Mutating a minibinder against a gamma-butyrobetaine hydroxylase-like domain

The starting design is a 73-residue minibinder that lays its first and third helices against strands and loops of its target, a gamma-butyrobetaine hydroxylase-like N-terminal domain-containing protein from Chloroflexota. All structures and binding outcomes here are computed, not measured.

Target sequence: MSMTPQYSGNSAAPTQVDMTGTGVQITWDNGQVCTYPYRYLRLQCACAACVEEMTGRAILNVAQVPDDIIAADHLMVGKYAIQFLWTDGHDSGIYPYEMLLKLAVKDDAVICDDQS

Starting design: SVYMSPREMRIFRKVLVDAVLFSQRVARENPGWSKERVMQEGLSFLRRKLRENGLSEEQIEYAARKLASLFHN

Structure prediction before any mutation:
């Protein structure tokens, strides 16, 4: 589908967010559908419980995040971010669209396809 | 797209997480069960808990659709 607009990592917004069996699936208004595996995405959380405020060091212990963790739901935060309801009880993290788009470009754990 | 009061939202979020955790336990305890069978147990749990807490049938069905979507790829 070479006729779609060129992908831009910093200037898209979600048109749909689905909690699927394999991960959070986000349909971006740039024409991409990206799937973020649950455990991977949980480990990217940058909130104060997961990342030390003063240093930026990771606090979150990778071993403590269950292999079968999922996001049961989500909430849109303003027009710039998404909050997830994690099954480990964690719900204090927000994920800016800019962050999510950057992960989709730079990390092969995130699978993106053109919108079908 | 279904209105929920702050109290109803807290209940909805708590029960939704609990239903996911329940479904995961059912799957672990019954490794030969299909996804569909596990899903139906999770949905039964979720509907019962939300109804016990006084959520409307419209709110319950909204929550059920969210849970069911987790069993699709």
């Amino acid at each position: 589908m070479s006729m779609t607009p060129q992908y831009s990592g910093n200037s898209a917004a979600p048109t749909q967010v689905d909690m699927t069996g394999t991960g959070v699936q986000i349909t971006w208004d740039n024409g991409q559908v990206c799937t973020y595996p649950y455990r991977y995405l949980r480990l990217q959380c940058a909130c104060a419980a997961c990342v030390e405020e003063m240093t930026g060091r990771a606090i979150l212990n990778v071993a403590q995040v269950p292999d079968d963790i999922i996001a049961a739901d989500h909430l849109m935060v303003g027009k710039y971010a998404i909050q997830f309801l994690w099954t480990d009880g964690h719900d204090s993290g927000i994920y800016p669209y800019e962050m999510l788009l950057k992960l989709a470009v730079k990390d092969d754990a995130v699978i993106c396809d053109d919108q079908s | 797209s279904v209105y929920m009061s702050p109290r109803e939202m807290r209940i909805f979020r708590k029960v939704l997480v609990d239903a996911v955790l329940f479904s995961q336990r059912v799957a672990r305890e019954n490794p030969g069960w299909s996804k569909e069978r596990v899903m139906q147990e999770g949905l039964s749990f979720l509907r019962r808990k939300l109804r016990e807490n006084g959520l409307s049938e419209e709110q319950i069905e909204y929550a059920a659709r969210k849970l069911a979507s987790l069993f699709h790829n």

On binder helix 1, R13, L16, V17 and V20 cover target I70, A72, D73, L85 and T87, and R13 pairs with target D91. Binder Q24 and R28 hold target D68. On helix 3, K66 pairs with target D73, while S69 and L70 meet target M19. Every mutation is in the binder, and each mutant is compared with its parent, the best design so far.

Binder L70 rests against target M19 and I70 and makes a backbone hydrogen bond with target G21. How does L70Q compare with the parent? It probably underperforms. Glutamine keeps the packing and trades the G21 bond for bonds to target Y38 and the A71 backbone. These may not repay the cost of stripping water from an amide.

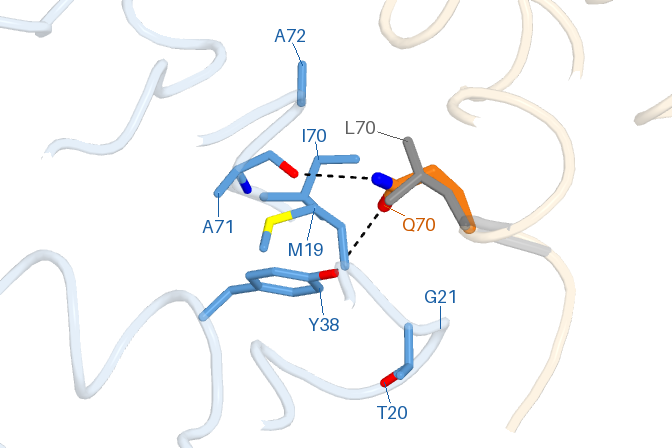
L70Q near target M19, Y38 and I70, with the old side chain gray, the new one orange and target residues blue. Throughout, dashed lines are the polar contacts of just the one model drawn; only those that persist from model to model count as bonds in the text.

Binder Q24 hydrogen-bonds to the backbone of target D68, and L70 lies against target M19 and I70. Is binding tighter or looser after Q24S+L70F? Far looser, by prediction. No reliable bound arrangement emerges. Serine may be too short to reach the loop, or phenylalanine may fit poorly, but this pair cannot separate the two.

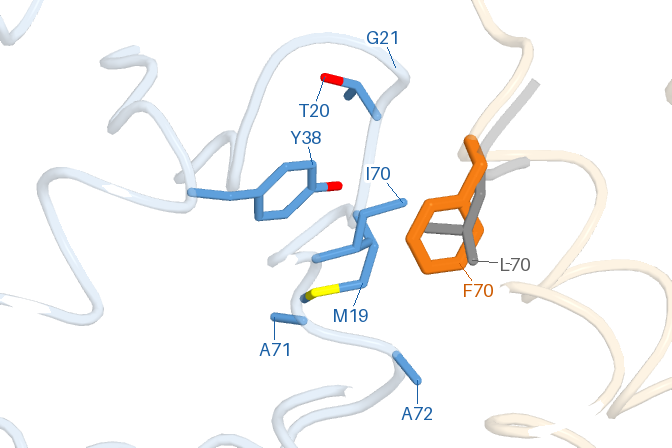
L70F among target M19, Y38, I70 and A72.

Binder V20 contacts target I70 and T87, and S69 bonds to the backbone of target M19. Might V20A+S69K be expected to bind more poorly? No, it should bind better, and it becomes the parent. K69 forms a salt bridge with target D18. A20 only grazes the surface, binder L21 now reaches target T87, and R13 loses its bridge to target D91. Both the new charge pair and a closer seating of helix 1 could contribute.

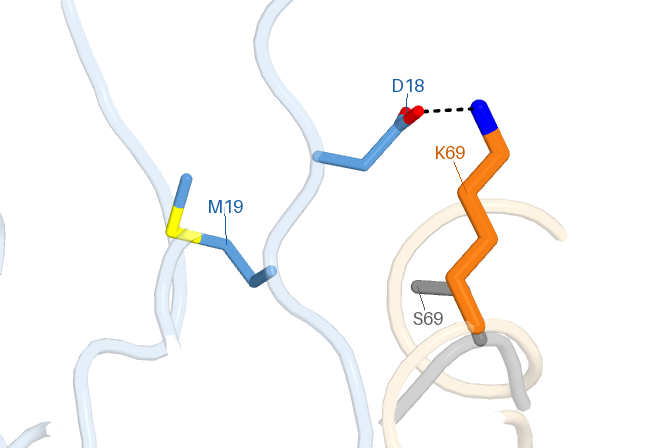
S69K beside target D18 and M19.

Binder K66 lies along target D73 and forms a salt bridge with it. Should K66N go into affinity maturation? No, it is predicted to undermine binding severely. The binder can no longer be placed with confidence, plausibly because short, neutral asparagine cannot replace a charge pair that anchors helix 3.

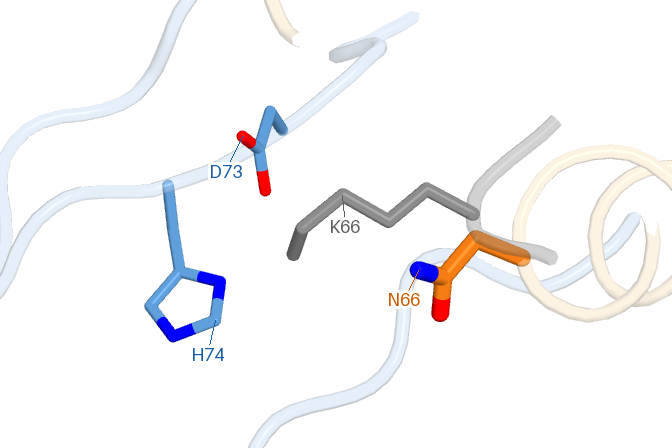
K66N beside target D73 and H74.

Binder E57 and L67 make no lasting target contact, while H72 shares a backbone hydrogen bond with target G21. Is E57K+L67F+H72E likely to strengthen binding? Yes, the prediction improves, and all three mutations carry forward. E72 keeps the backbone bond, K57 and F67 stay off the interface, and binder A20 settles against target I70. These contacts do little to explain the gain or assign it to one mutation.

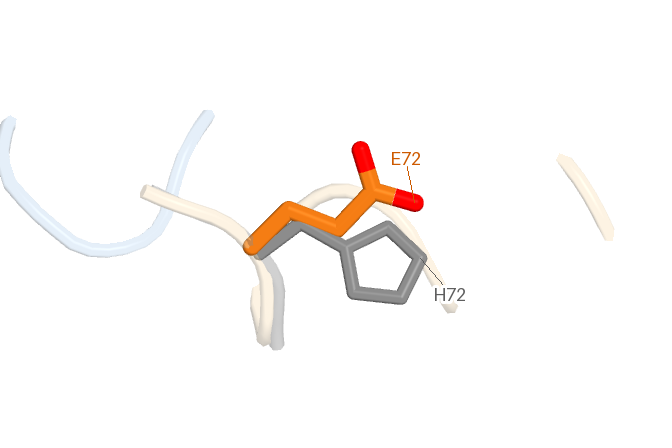
H72E, with no target residue near enough to show.

Binder L21 leans on target T87. How does L21Q measure up to the parent? It probably outperforms it, and takes its place. Glutamine still touches T87 and adds a hydrogen bond to its backbone. Binder V17 shifts from target T87 to A72, and A20 and K66 lose some packing. An amide seems to suit this loop because it can engage polar atoms that leucine only covers.

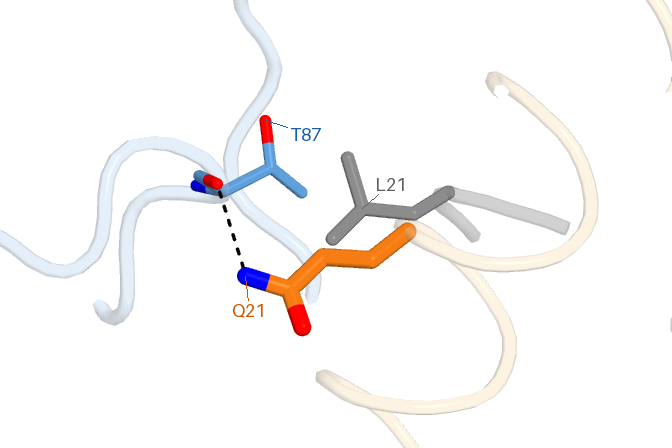
L21Q next to target T87.

Binder E8 has no steady partner on the target, whereas Q21 bonds to the backbone of target T87. Does E8M+Q21L tighten or loosen binding? It loosens it in the model. Leucine keeps the packing but loses the hydrogen bond, although binder A20 regains target I70 and L70 bonds to target G21. Undoing the previous gain is the likely cause, though E8M may contribute.

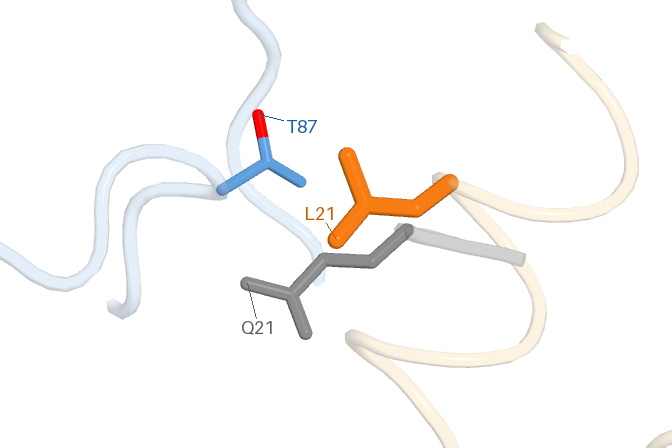
Q21L next to target T87.

Binder K69 forms a salt bridge with target D18 and a backbone bond with target G21. Might K69S bind more poorly? Yes, poorer binding is expected. Serine exchanges both for a bond to the backbone of target M19. This lone reversal supports a role for lysine itself, presumably through its reach and positive charge.

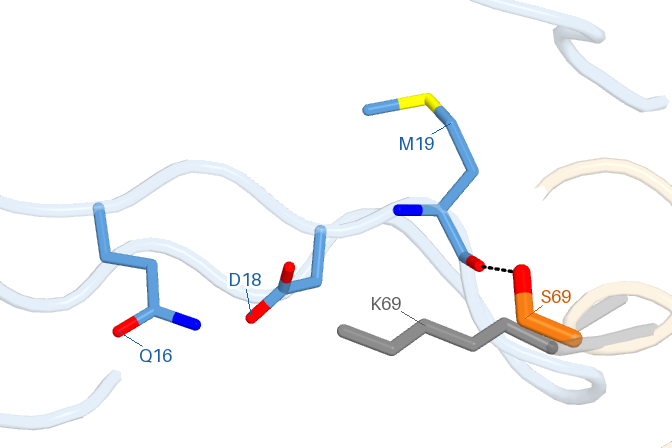
K69S near target Q16, D18 and M19.

Binder K66 and K69 pair with target D73 and D18, respectively. Does K66N+K69W belong in the next round? No, predicted binding falls sharply, and no dependable pose remains. Neither replacement can form a salt bridge. Since K66N alone was already very damaging, the effect of tryptophan is unclear.

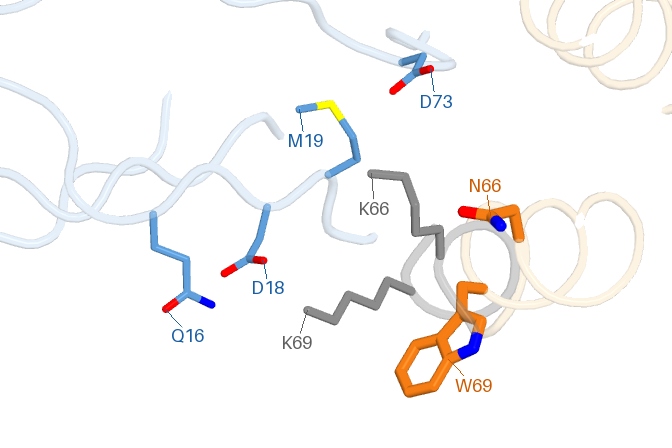
K66N+K69W with target Q16, D18, M19 and D73.

In this parent, binder Q24 hydrogen-bonds to the backbone of target D68 and to target T87, which it also lies against. Is Q24S likely to strengthen binding? No, it is predicted to weaken it greatly. Serine merely brushes D68, and new contacts from binder A20 and L70 do not compensate. Glutamine's length appears necessary to link the two target loops.

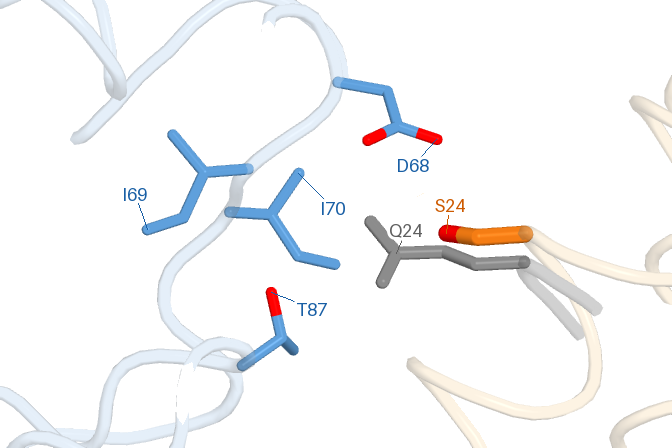
Q24S near target D68, I70 and T87.

Binder F71 just grazes target G21, and E72 bonds to it through the backbone. How does F71T+E72N fare against the parent? It probably underperforms by a wide margin. Neither new residue holds the target, and binder K69 loses its links to target D18 and G21, though L70 picks up target A72. The end of helix 3 may have shifted, and either mutation could be responsible.

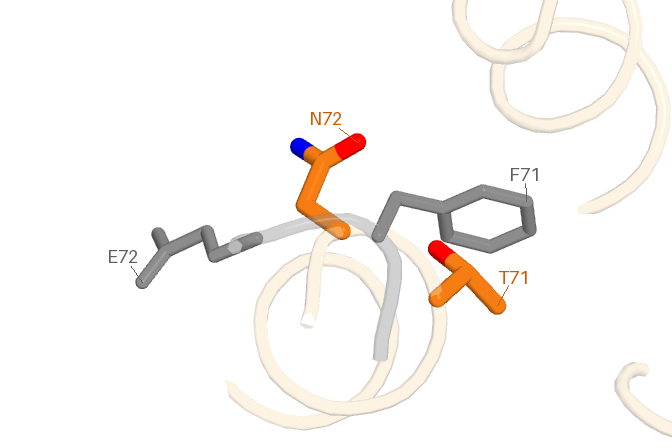
F71T+E72N, with the old binder overlaid on the new pose and no target residue near enough to show.

Binder L70 nestles against target M19 and I70. Tighter or looser binding after L70Y? Neither, really, in the prediction, so the parent stays. Tyrosine keeps both contacts, touches target A72 and bonds to its backbone, while binder R13 pairs with target D73. The site evidently has room for a ring, but the extra contacts bring no clear benefit.

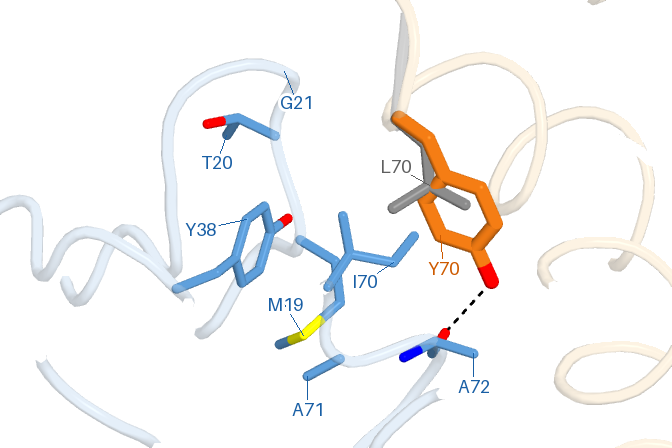
L70Y among target M19, Y38, I70 and A72.

Binder Q24 links target D68 and T87, L70 contacts target M19 and I70, and F71 skims target G21. Might Q24E+L70K+F71S bind more poorly? Yes, much poorer binding is expected, with no trustworthy placement. Glutamate may be repelled by target D68, and lysine brings a charge to a greasy patch, but the three effects cannot be separated.

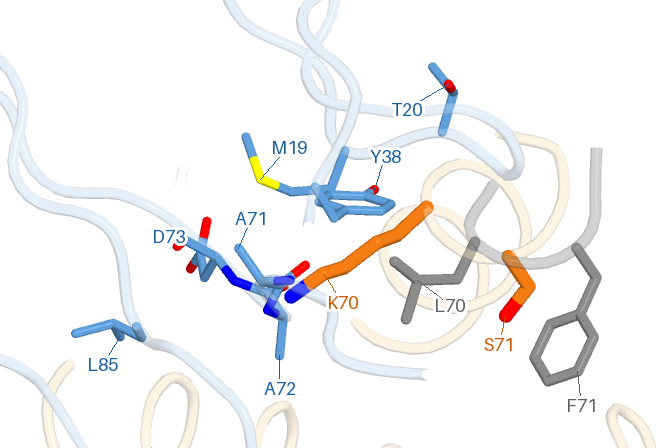
L70K+F71S overlaid on the earlier design's pose, near target M19, Y38, A72 and D73.

Binder A20 lightly touches target I70, A72 and T87, while W33 sits in a binder loop without steady target contact. Should A20V+W33F go into affinity maturation? No, modelled binding drops steeply. Valine presses on target I70 and T87, and binder R13, L16 and V17 change partners, largely returning to their starting contacts. The added bulk may reseat helix 1, although losing tryptophan could also disturb the binder's fold.

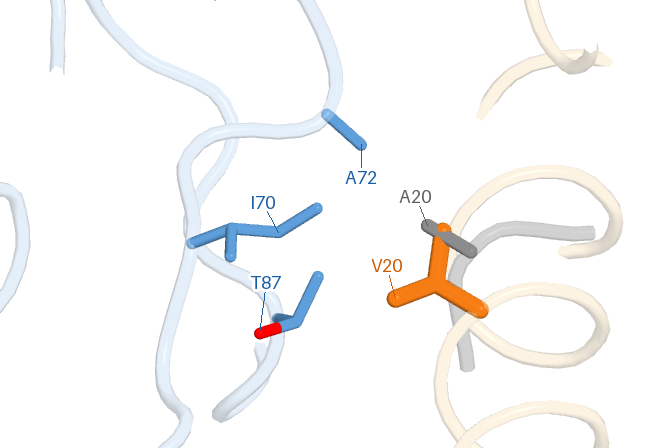
A20V facing target I70, A72 and T87.

Binder L70 touches target M19 and I70, and E72 has a backbone bond to target G21. Is L70M+E72F likely to strengthen binding? No, weaker binding is predicted. F72 preserves that bond. Methionine keeps target M19 and adds a backbone bond to it, but leaves target I70 for A72. That shift, or removing the glutamate, might account for the decline.

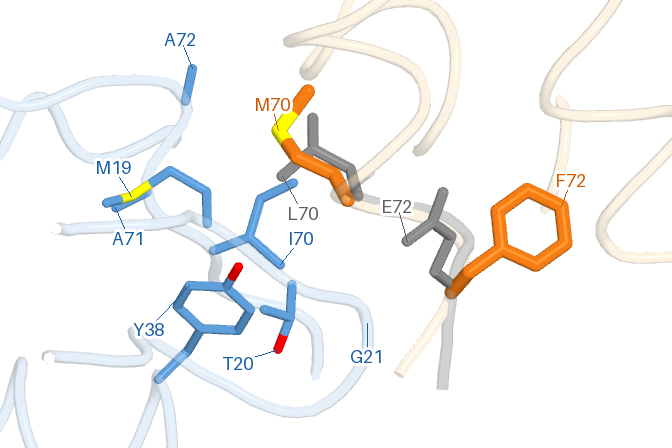
L70M+E72F near target M19, G21, I70 and A72.

Binder V17 sits on target A72 and L85, and L70 on target M19 and I70. How does V17I+L70N compare with the parent? It probably falls far short. I17 retains only target L85. N70 gives up target I70 and bonds to target D73 and the A72 backbone, while binder L16 and K69 also lose contacts. As with L70Q, an amide may be a poor substitute for leucine, but isoleucine's bulk could matter too.

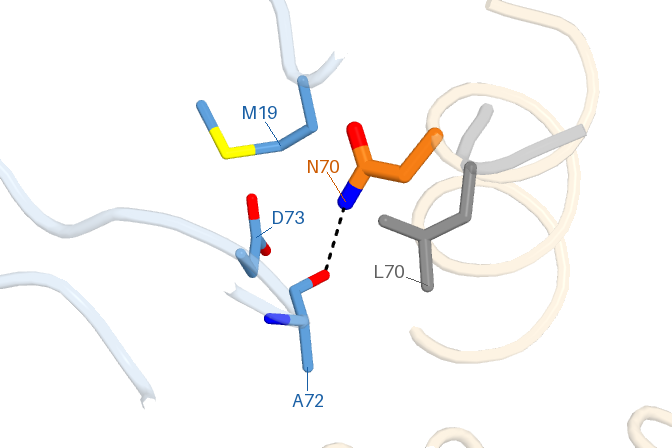
L70N near target M19, A72 and D73, with the old binder overlaid on the new pose.

Binder L16 rests on target D73, and Q24 bonds to target D68 and T87. Is binding tighter or looser with L16W+Q24V? Much looser, as computed, and the binder's position becomes uncertain. Valine cannot make glutamine's side-chain hydrogen bonds, which fits the Q24S result, and tryptophan may also crowd the target strand.

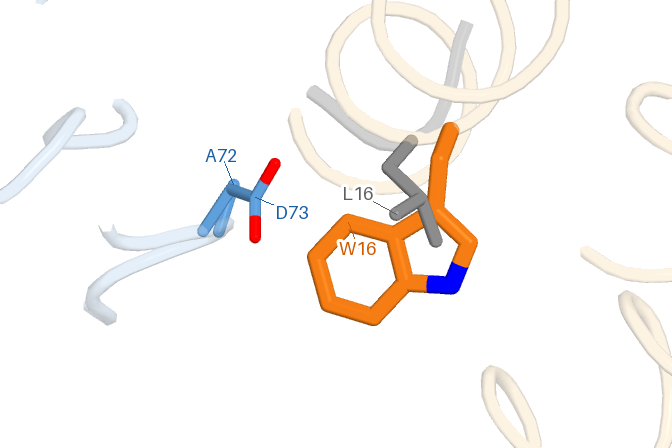
L16W beside target A72 and D73.

The best design overall carries V20A+L21Q+E57K+L67F+S69K+H72E. It is predicted to bind far better than the start, with a confidently modelled interface.

Final design: SVYMSPREMRIFRKVLVDAAQFSQRVARENPGWSKERVMQEGLSFLRRKLRENGLSKEQIEYAARKFAKLFEN

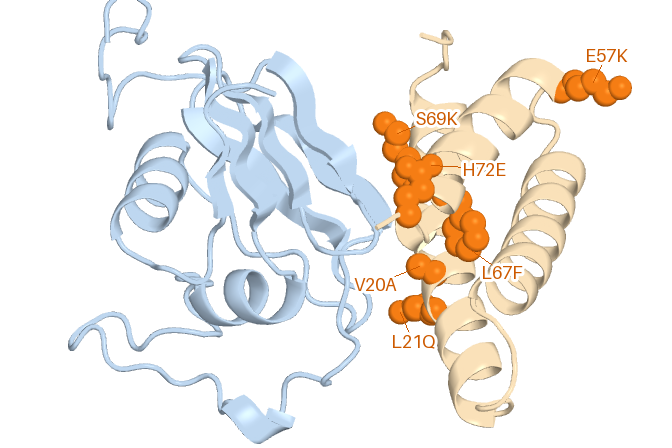
The final complex, with the target pale blue, the binder pale orange and side chains that differ from the start as orange spheres.

The predictions favor long, positive side chains opposite the target's aspartates: binder K66 at target D73, K69 at target D18, and R28, which is never varied, at target D68. They also favor glutamines at binder positions 21 and 24, bonding to the target loops that carry T87 and D68. Binder R13, L16 and V17 pack over target A72, D73, L75 and L85, while position 70 suits leucine or tyrosine against target M19 and I70. Alanine at position 20 and the F71 and E72 pair beside target G21 look worth keeping, though that evidence comes only from combined mutations.

The predictions argue against removing either interface lysine, shortening Q24, or putting an amide at binder position 70, where added hydrogen bonds do not seem to make up for losing a hydrophobic side chain.